Designing a minibinder against a Prunus TF-B3 domain-containing protein

A tryptophan lies exposed on a strand of this target, a TF-B3 domain-containing protein from Prunus. It shares the binding site with a second tryptophan, phenylalanines and several charged side chains.

Target sequence, possibly one domain of the protein: MELAHGVKKVITATDVGRLVVTRKILAVLPPVNPGNAISINVFDSLTDRVYVFQLAGRRGRYLKPVLQSRGWKRFVNDKGIAVGDVVWFWEEENPTYQTQYRITVFKPNLFPGHPDLHGV

Starting binder, 71 residues: MLSKKEKEKEASKITAAILQTLLNYAAAKIFKDAGEDESEEVLNAKFMKAYRELEKRKESLREIILELLNQ

Predicted complex (target, then binder):
């Protein structure tokens, strides 16, 4: 059962500018050497948009990699990413768009008494 | 009057907004209804199921919206 392979992260202020890759997210990403960067193609199937994120390894073995670049900024803008939002990331190929990863967002601004008011 | 191409773009845009809203609602409900003992794995599976159900219906919804724009 592959349903539980998605990895989520609660967005911090730093993540709005560039996503700090946690150990859980790193486990589903290709390896990257410190000081190097690779591009990954990430698909949002709800909008049919492809994002190209730069996965950048940092020098020093205790620094976490980041997902950054104009592609990340575009995703943040398109979704109105804010602190406290939840980004969901997983490995799934889409041959049509030539992507190997998926991304979506959940905006958990829980309504104090009525969740429908914030979702519509 | 919108062109055919503009109507298709608008239908896709409206569809995406609706699906995002429905996903947010479904996720909020999943986490609101969660028992204190429900594992993160179970909650994640519920979220992915909701996401897949919306994904399956995207093109049908887009077609409905496009038909409305063509009226």
């Amino acid at each position: 059962m592959e349903l539980a392979h998605g990895v989520k992260k609660v967005i911090t202020a730093t993540d709005v500018g560039r996503l700090v890759v946690t150990r859980k997210i790193l486990a589903v990403l290709p390896p990257v050497n410190p000081g190097n960067a690779i591009s990954i193609n990430v698909f949002d199937s709800l909008t049919d948009r492809v994002y190209v994120f730069q996965l950048a390894g940092r020098r020093g073995r205790y620094l976490k990699p980041v997902l950054q670049s104009r592609g990340w900024k575009r995703f943040v803008n398109d979704k109105g990413i804010a602190v406290g939002d939840v980004v969901w990331f997983w490995e799934e190929e889409n041959p049509t768009y030539q992507t190997q990863y998926r991304i979506t967002v959940f905006k958990p601004n829980l309504f104090p008494g009525h969740p429908d008011l914030h979702g519509v | 009057m919108l062109s055919k191409k503009e109507k298709e773009k608008e239908a896709s845009k409206i569809t995406a907004a609706i699906l995002q809203t429905l996903l947010n609602y479904a996720a909020a409900k999943i986490f609101k209804d969660a028992g204190e003992d429900e594992s993160e794995e179970v909650l994640n599976a519920k979220f992915m199921k909701a996401y897949r159900e919306l994904e399956k219906r995207k093109e049908s919804l887009r077609e409905i919206i496009l038909e409305l724009l063509n009226q």

That tryptophan is target W88. Binder helix 2 lies across it and target W90, while helix 1 runs past target L46, K79 and F106. All structures and binding outcomes here come from computation, not measurement. Mutations are always in the binder, and each design is built from and compared with the running best, initially the starting binder.

1. Q: What does Y25Q+A28M do? A: Predicted binding is about the same, so the starting binder stays. On helix 1, M28 keeps alanine's contact with target F106 and also reaches target P108, with no evident benefit. Neither tyrosine nor glutamine at position 25 holds a lasting contact.

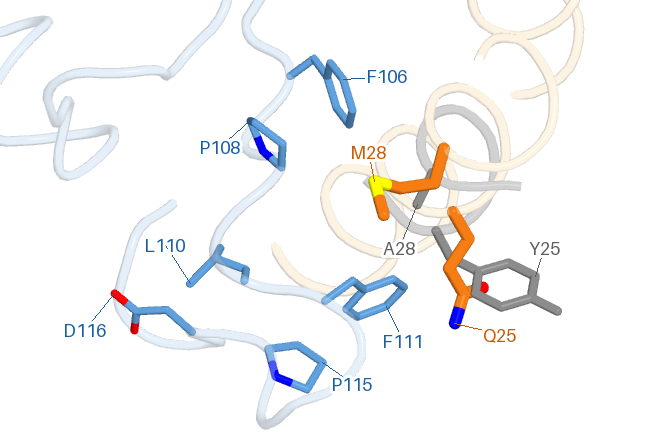
Y25Q+A28M near target F106, P108 and F111, with old side chains gray, new ones orange and target residues blue. In every panel, a dashed line is a polar contact in that particular model; the text counts only contacts that most of the models share.

2. Q: How does L23I+F47Y fare? A: Predicted affinity decreases, and the pair is dropped. On helix 1, L23 grazes target L46, T104 and V105, whereas I23 grazes only the first. On helix 2, Y47 rests on target W88 and T104, as phenylalanine does. Either the altered branching or a hydroxyl in a largely nonpolar spot could be the cost.

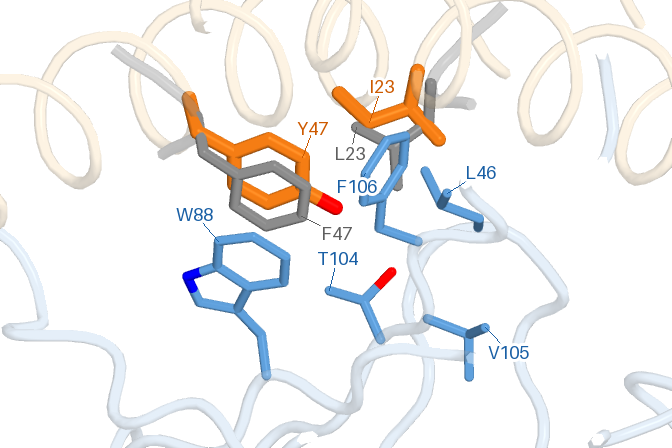
L23I+F47Y beside target L46, W88 and T104.

3. Q: What happens with A27N+K32Q? A: This design is expected to be a weaker binder and is set aside. On helix 1, N27 still meets target F106, but binder F31 loses its contact with that ring. Q32 gives up lysine's faint touch on target P115. The larger, polar asparagine may disturb the aromatic packing.

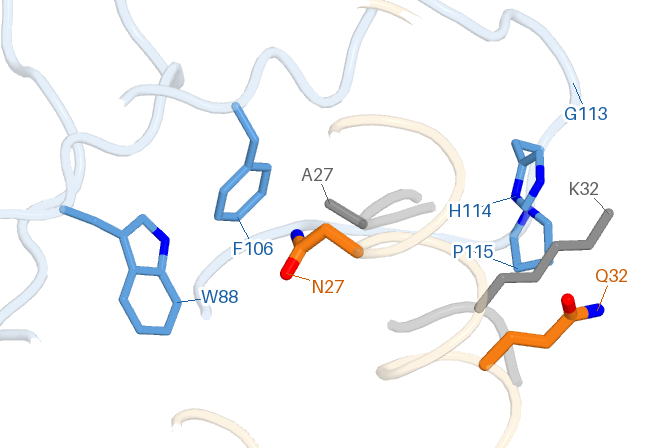
A27N+K32Q with target W88, F106 and P115.

4. Q: What is the effect of F47A+E55R? A: Predicted binding is weaker, and neither mutation is kept. A47 touches target F106 in place of W88 and T104. Further along helix 2, R55 trades a salt bridge with target R102 for one with target E92, loses the hydrogen bond to target S45, and sits near R102's like charge. The binder shifts, and its R52 no longer pairs with target E92. Lost bulk and reversed charge may both contribute.

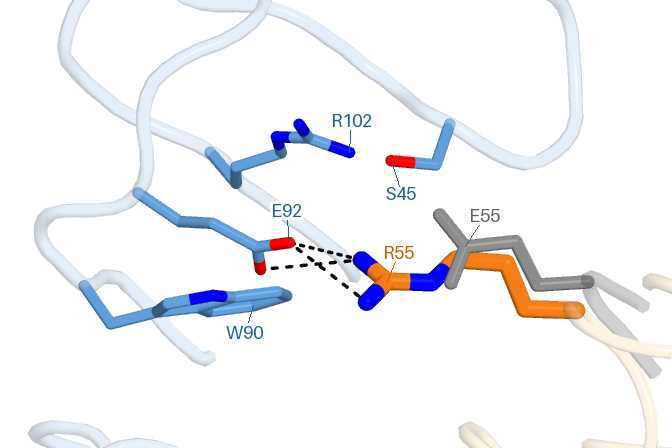
E55R among target S45, W90, E92 and R102.

5. Q: How does Y25I+A27G compare? A: Predicted affinity is essentially unchanged, so the running best stands. I25 gains packing against target F111, while G27, lacking a side chain, only brushes target F106. Binder Y51 gains a hydrogen bond to target R102, and binder F47 leaves target T104. The gains and losses may cancel.

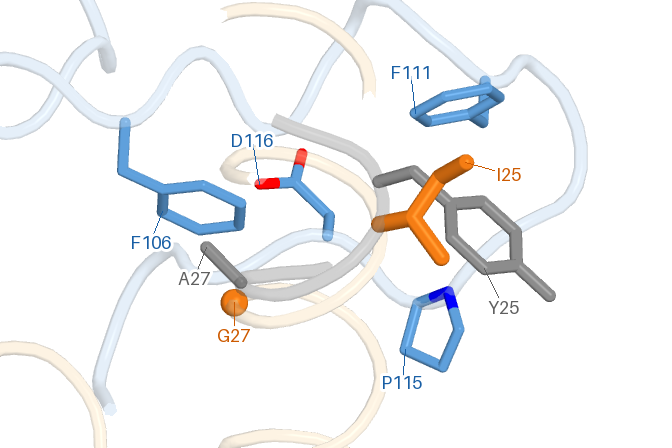
Y25I+A27G near target F106 and F111.

6. Q: What comes of E41D+F47L? A: By the model, it is about as likely to bind, and it is not carried forward. Position 41 on helix 2 has no stable partner either way. L47 keeps target W88 and exchanges T104 for K8 and F106, while binder F31 gains target P108. Leucine seems an adequate hydrophobic substitute in this setting.

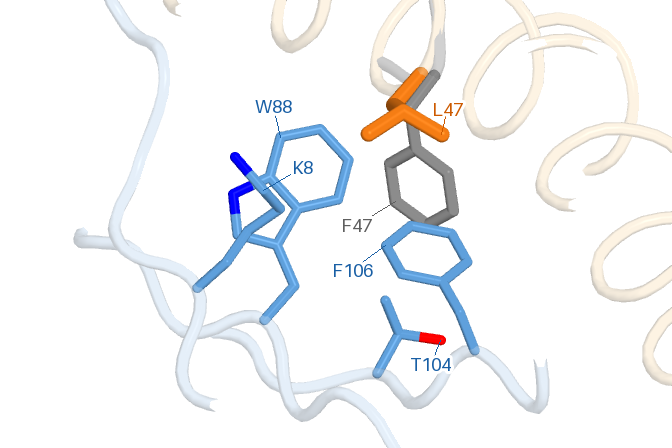
F47L with target K8, W88, T104 and F106.

7. Q: What does T21S+A28I do? A: Predicted binding holds about level, and the starting binder remains. On helix 1, position 21 makes no consistent contact before or after. I28 adds target F111 to the existing contact with target F106, so a larger hydrophobic residue here again reaches further without a clear gain.

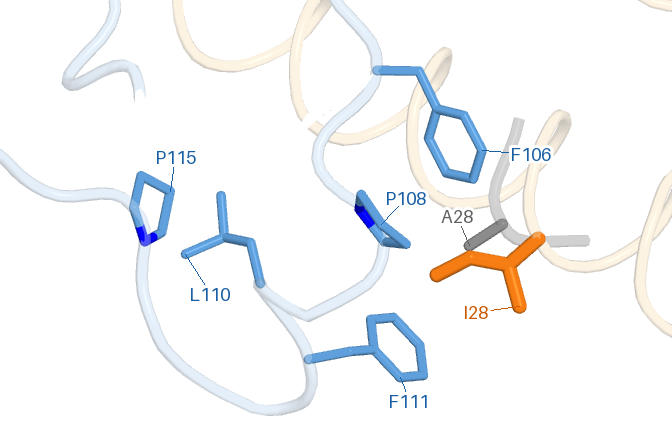
A28I beside target F106, P108 and F111.

8. Q: How does N24D+K58D fare? A: Predicted affinity decreases sharply, and the pair is discarded. The variant cannot be placed reliably, so its contacts are unknown. In the running best, N24 on helix 1 hydrogen-bonds to the backbone of target K107. K58 on helix 2 bonds to the backbone of target S45, lies against target L46 and pairs with target D48. Aspartate side chains normally cannot donate hydrogen bonds, and one at position 58 would probably repel that acidic partner.

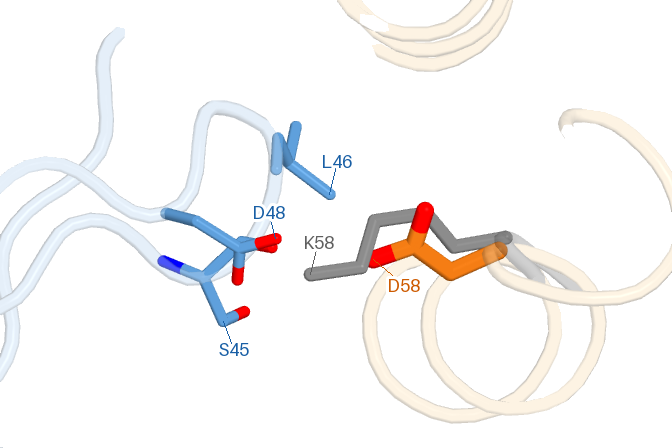
K58D, overlaid on the earlier design's pose, near target S45, L46 and D48.

9. Q: What happens with F31Y+N44D? A: Predicted binding is stronger, and this design becomes the running best. Y31 keeps target F106 and adds target L117 and V120. On helix 2, binder D44 stays against target W88 and turns asparagine's hydrogen bond with target K8 into a salt bridge. Binder E40 loses its bridge to target K24. The new charge pair and the wider packing are both plausible causes.

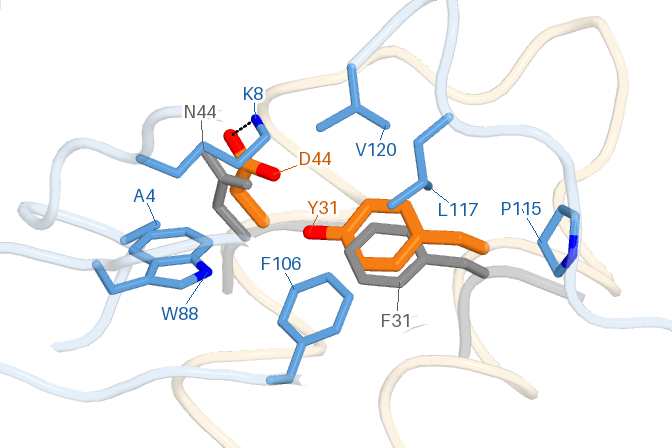
F31Y+N44D with target K8, W88, F106, L117 and V120.

10. Q: What is the effect of Q20E+A27G? A: Predicted affinity increases, and both mutations join the running best. On helix 1, E20 replaces hydrogen bonds to target K79 and the V105 backbone with a salt bridge to K79, though it lies near the target's own D44. G27 only skims target F106. Binder E40 and M48 gain packing on target K8 and H5, respectively, while binder N24 and F47 lose theirs on target K107 and T104. The bridge may outweigh the repulsion, but neither mutation is tested alone.

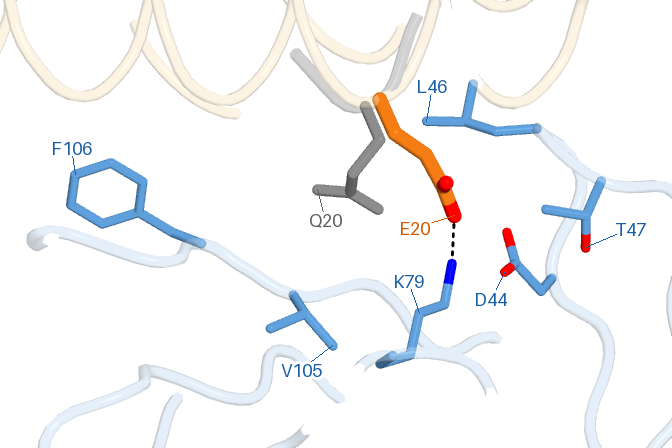
Q20E near target D44, K79 and V105.

11. Q: How does D44N+F47W compare? A: It is expected to be a much weaker binder and is dropped. Binder N44 keeps target W88 but loses the salt bridge to target K8, which now hydrogen-bonds to binder Y31. W47 also keeps target W88, exchanging F106 for T104, and binder M48 comes away from target H5 and W88. Lost charge and crowding by the larger ring may both matter.

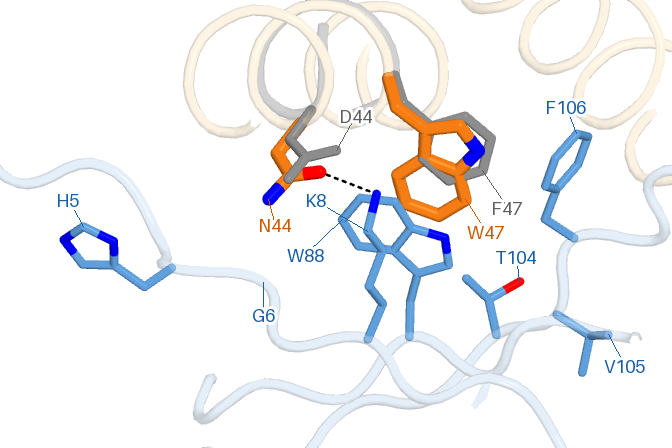
D44N+F47W among target H5, K8, W88 and T104.

12. Q: What comes of N24M+D44H? A: By the model, it is far less likely to bind, so the running best stays. M24 leans on target K107 but lacks asparagine's hydrogen bond to that backbone and its packing with target L110 and F111. H44 retains target W88 but not K8. Binder M48 loses target H5, and binder Y51 its bond to target R102. Removing polar anchors from both helices probably explains the drop.

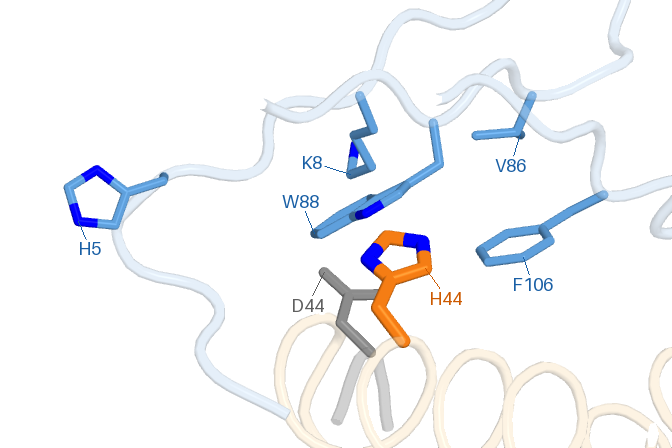
D44H beside target H5, K8 and W88.

13. Q: What does F47R+Y51L do? A: Predicted binding is weaker, and the pair is not kept. R47 still lies on target W88 and F106 but brings a positive charge near target K8. On helix 2, L51 keeps target L46 and W90, yet loses T104 and tyrosine's hydrogen bonds to S45 and R102. Binder Y31, E40 and M48 also lose packing. Repulsion and the missing hydroxyl are both possible costs.

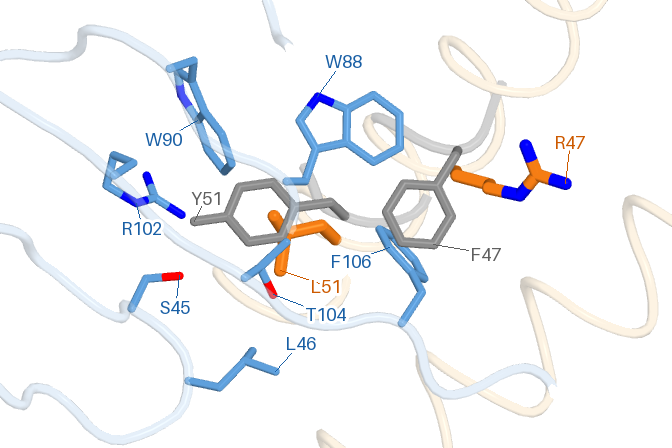
F47R+Y51L with target S45, W88, W90, R102 and F106.

14. Q: How does D44Q+A45S fare? A: Predicted affinity decreases, leaving the running best in place. Q44 keeps target W88 and hydrogen-bonds to the backbone of target G6, but gives up the bridge to target K8. S45 loses alanine's slight touch on target H5, and binder M48 also parts from that histidine. The new hydrogen bond apparently cannot make up for these losses.

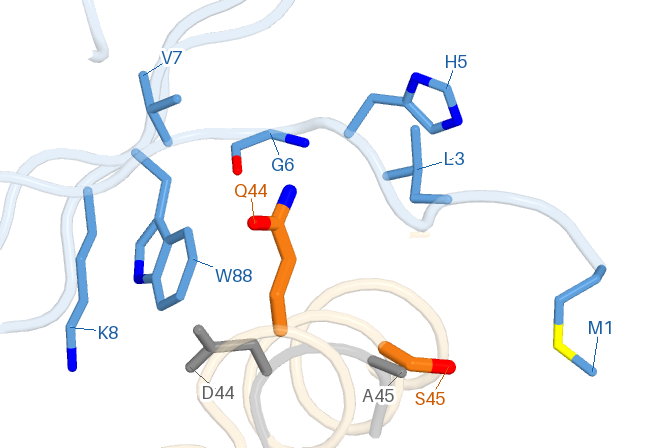
D44Q+A45S near target H5, G6, K8 and W88.

15. Q: What happens with E41R+F47L? A: Predicted binding is much weaker, and neither mutation is retained. Position 41 only grazes target H5, before and after. L47 keeps target W88 but loses F106, while binder N24 gains packing on target K107. These contacts do not explain so large a drop, especially as leucine is tolerated in design 6.

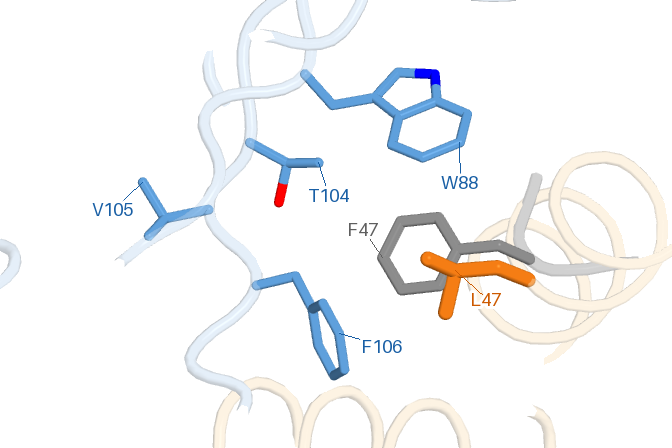
F47L beside target W88, T104 and F106.

16. Q: What is the effect of Y31F+F47L? A: This design is expected to be a weaker binder and is set aside. F31 meets target F106 just as tyrosine does, and L47 keeps that residue but loses target W88. In this background leucine seems unable to span both target rings, though losing the hydroxyl at position 31 may also count.

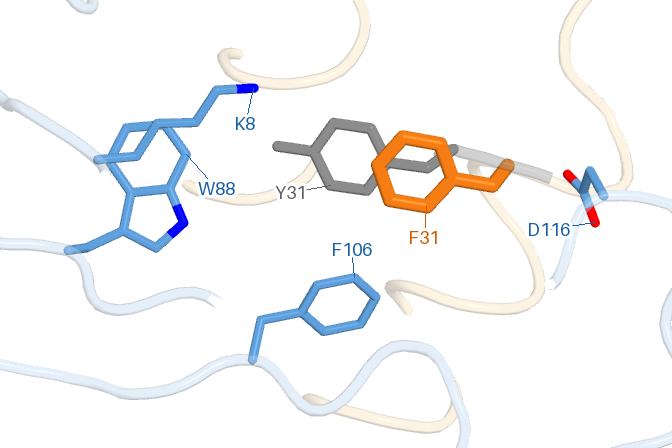
Y31F with target K8, W88 and F106.

The overall best is design 10, which carries Q20E+A27G+F31Y+N44D. Its predicted binding is much stronger than the starting binder's, and its interface is modelled with confidence.

Final binder: MLSKKEKEKEASKITAAILETLLNYAGAKIYKDAGEDESEEVLDAKFMKAYRELEKRKESLREIILELLNQ

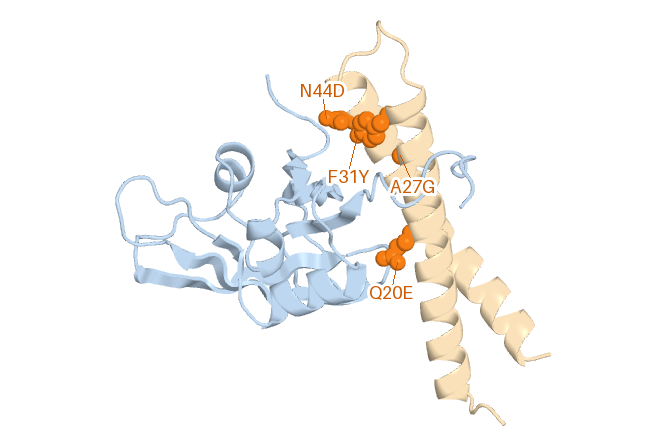
The final complex, with the target pale blue, the binder pale orange and side chains that differ from the start as orange spheres.

The predictions favor a binder that covers the target's aromatic patch and sets acidic side chains against the nearby lysines. That means aspartate at binder position 44 for target K8, glutamate at 20 for target K79, and phenylalanine at 47 to span target W88 and F106. Tyrosine at 31 also covers target F106, with a small residue at 27 beside it. The favored design retains its hydrogen-bonding side chains: N24 for the target K107 backbone, Y51 for target S45 and R102, and K58 for the target S45 backbone. Binder E55 and K58 also pair with target R102 and D48, respectively.

The predictions disfavor removing the charge at binder position 44, reversing it at 55 or 58, replacing N24 or Y51, and putting asparagine at 27. No replacement tried at 47 appears in an improved design, and extra bulk at 28 brings no clear gain. Because every design changes two residues at once, these preferences for single positions remain inferences.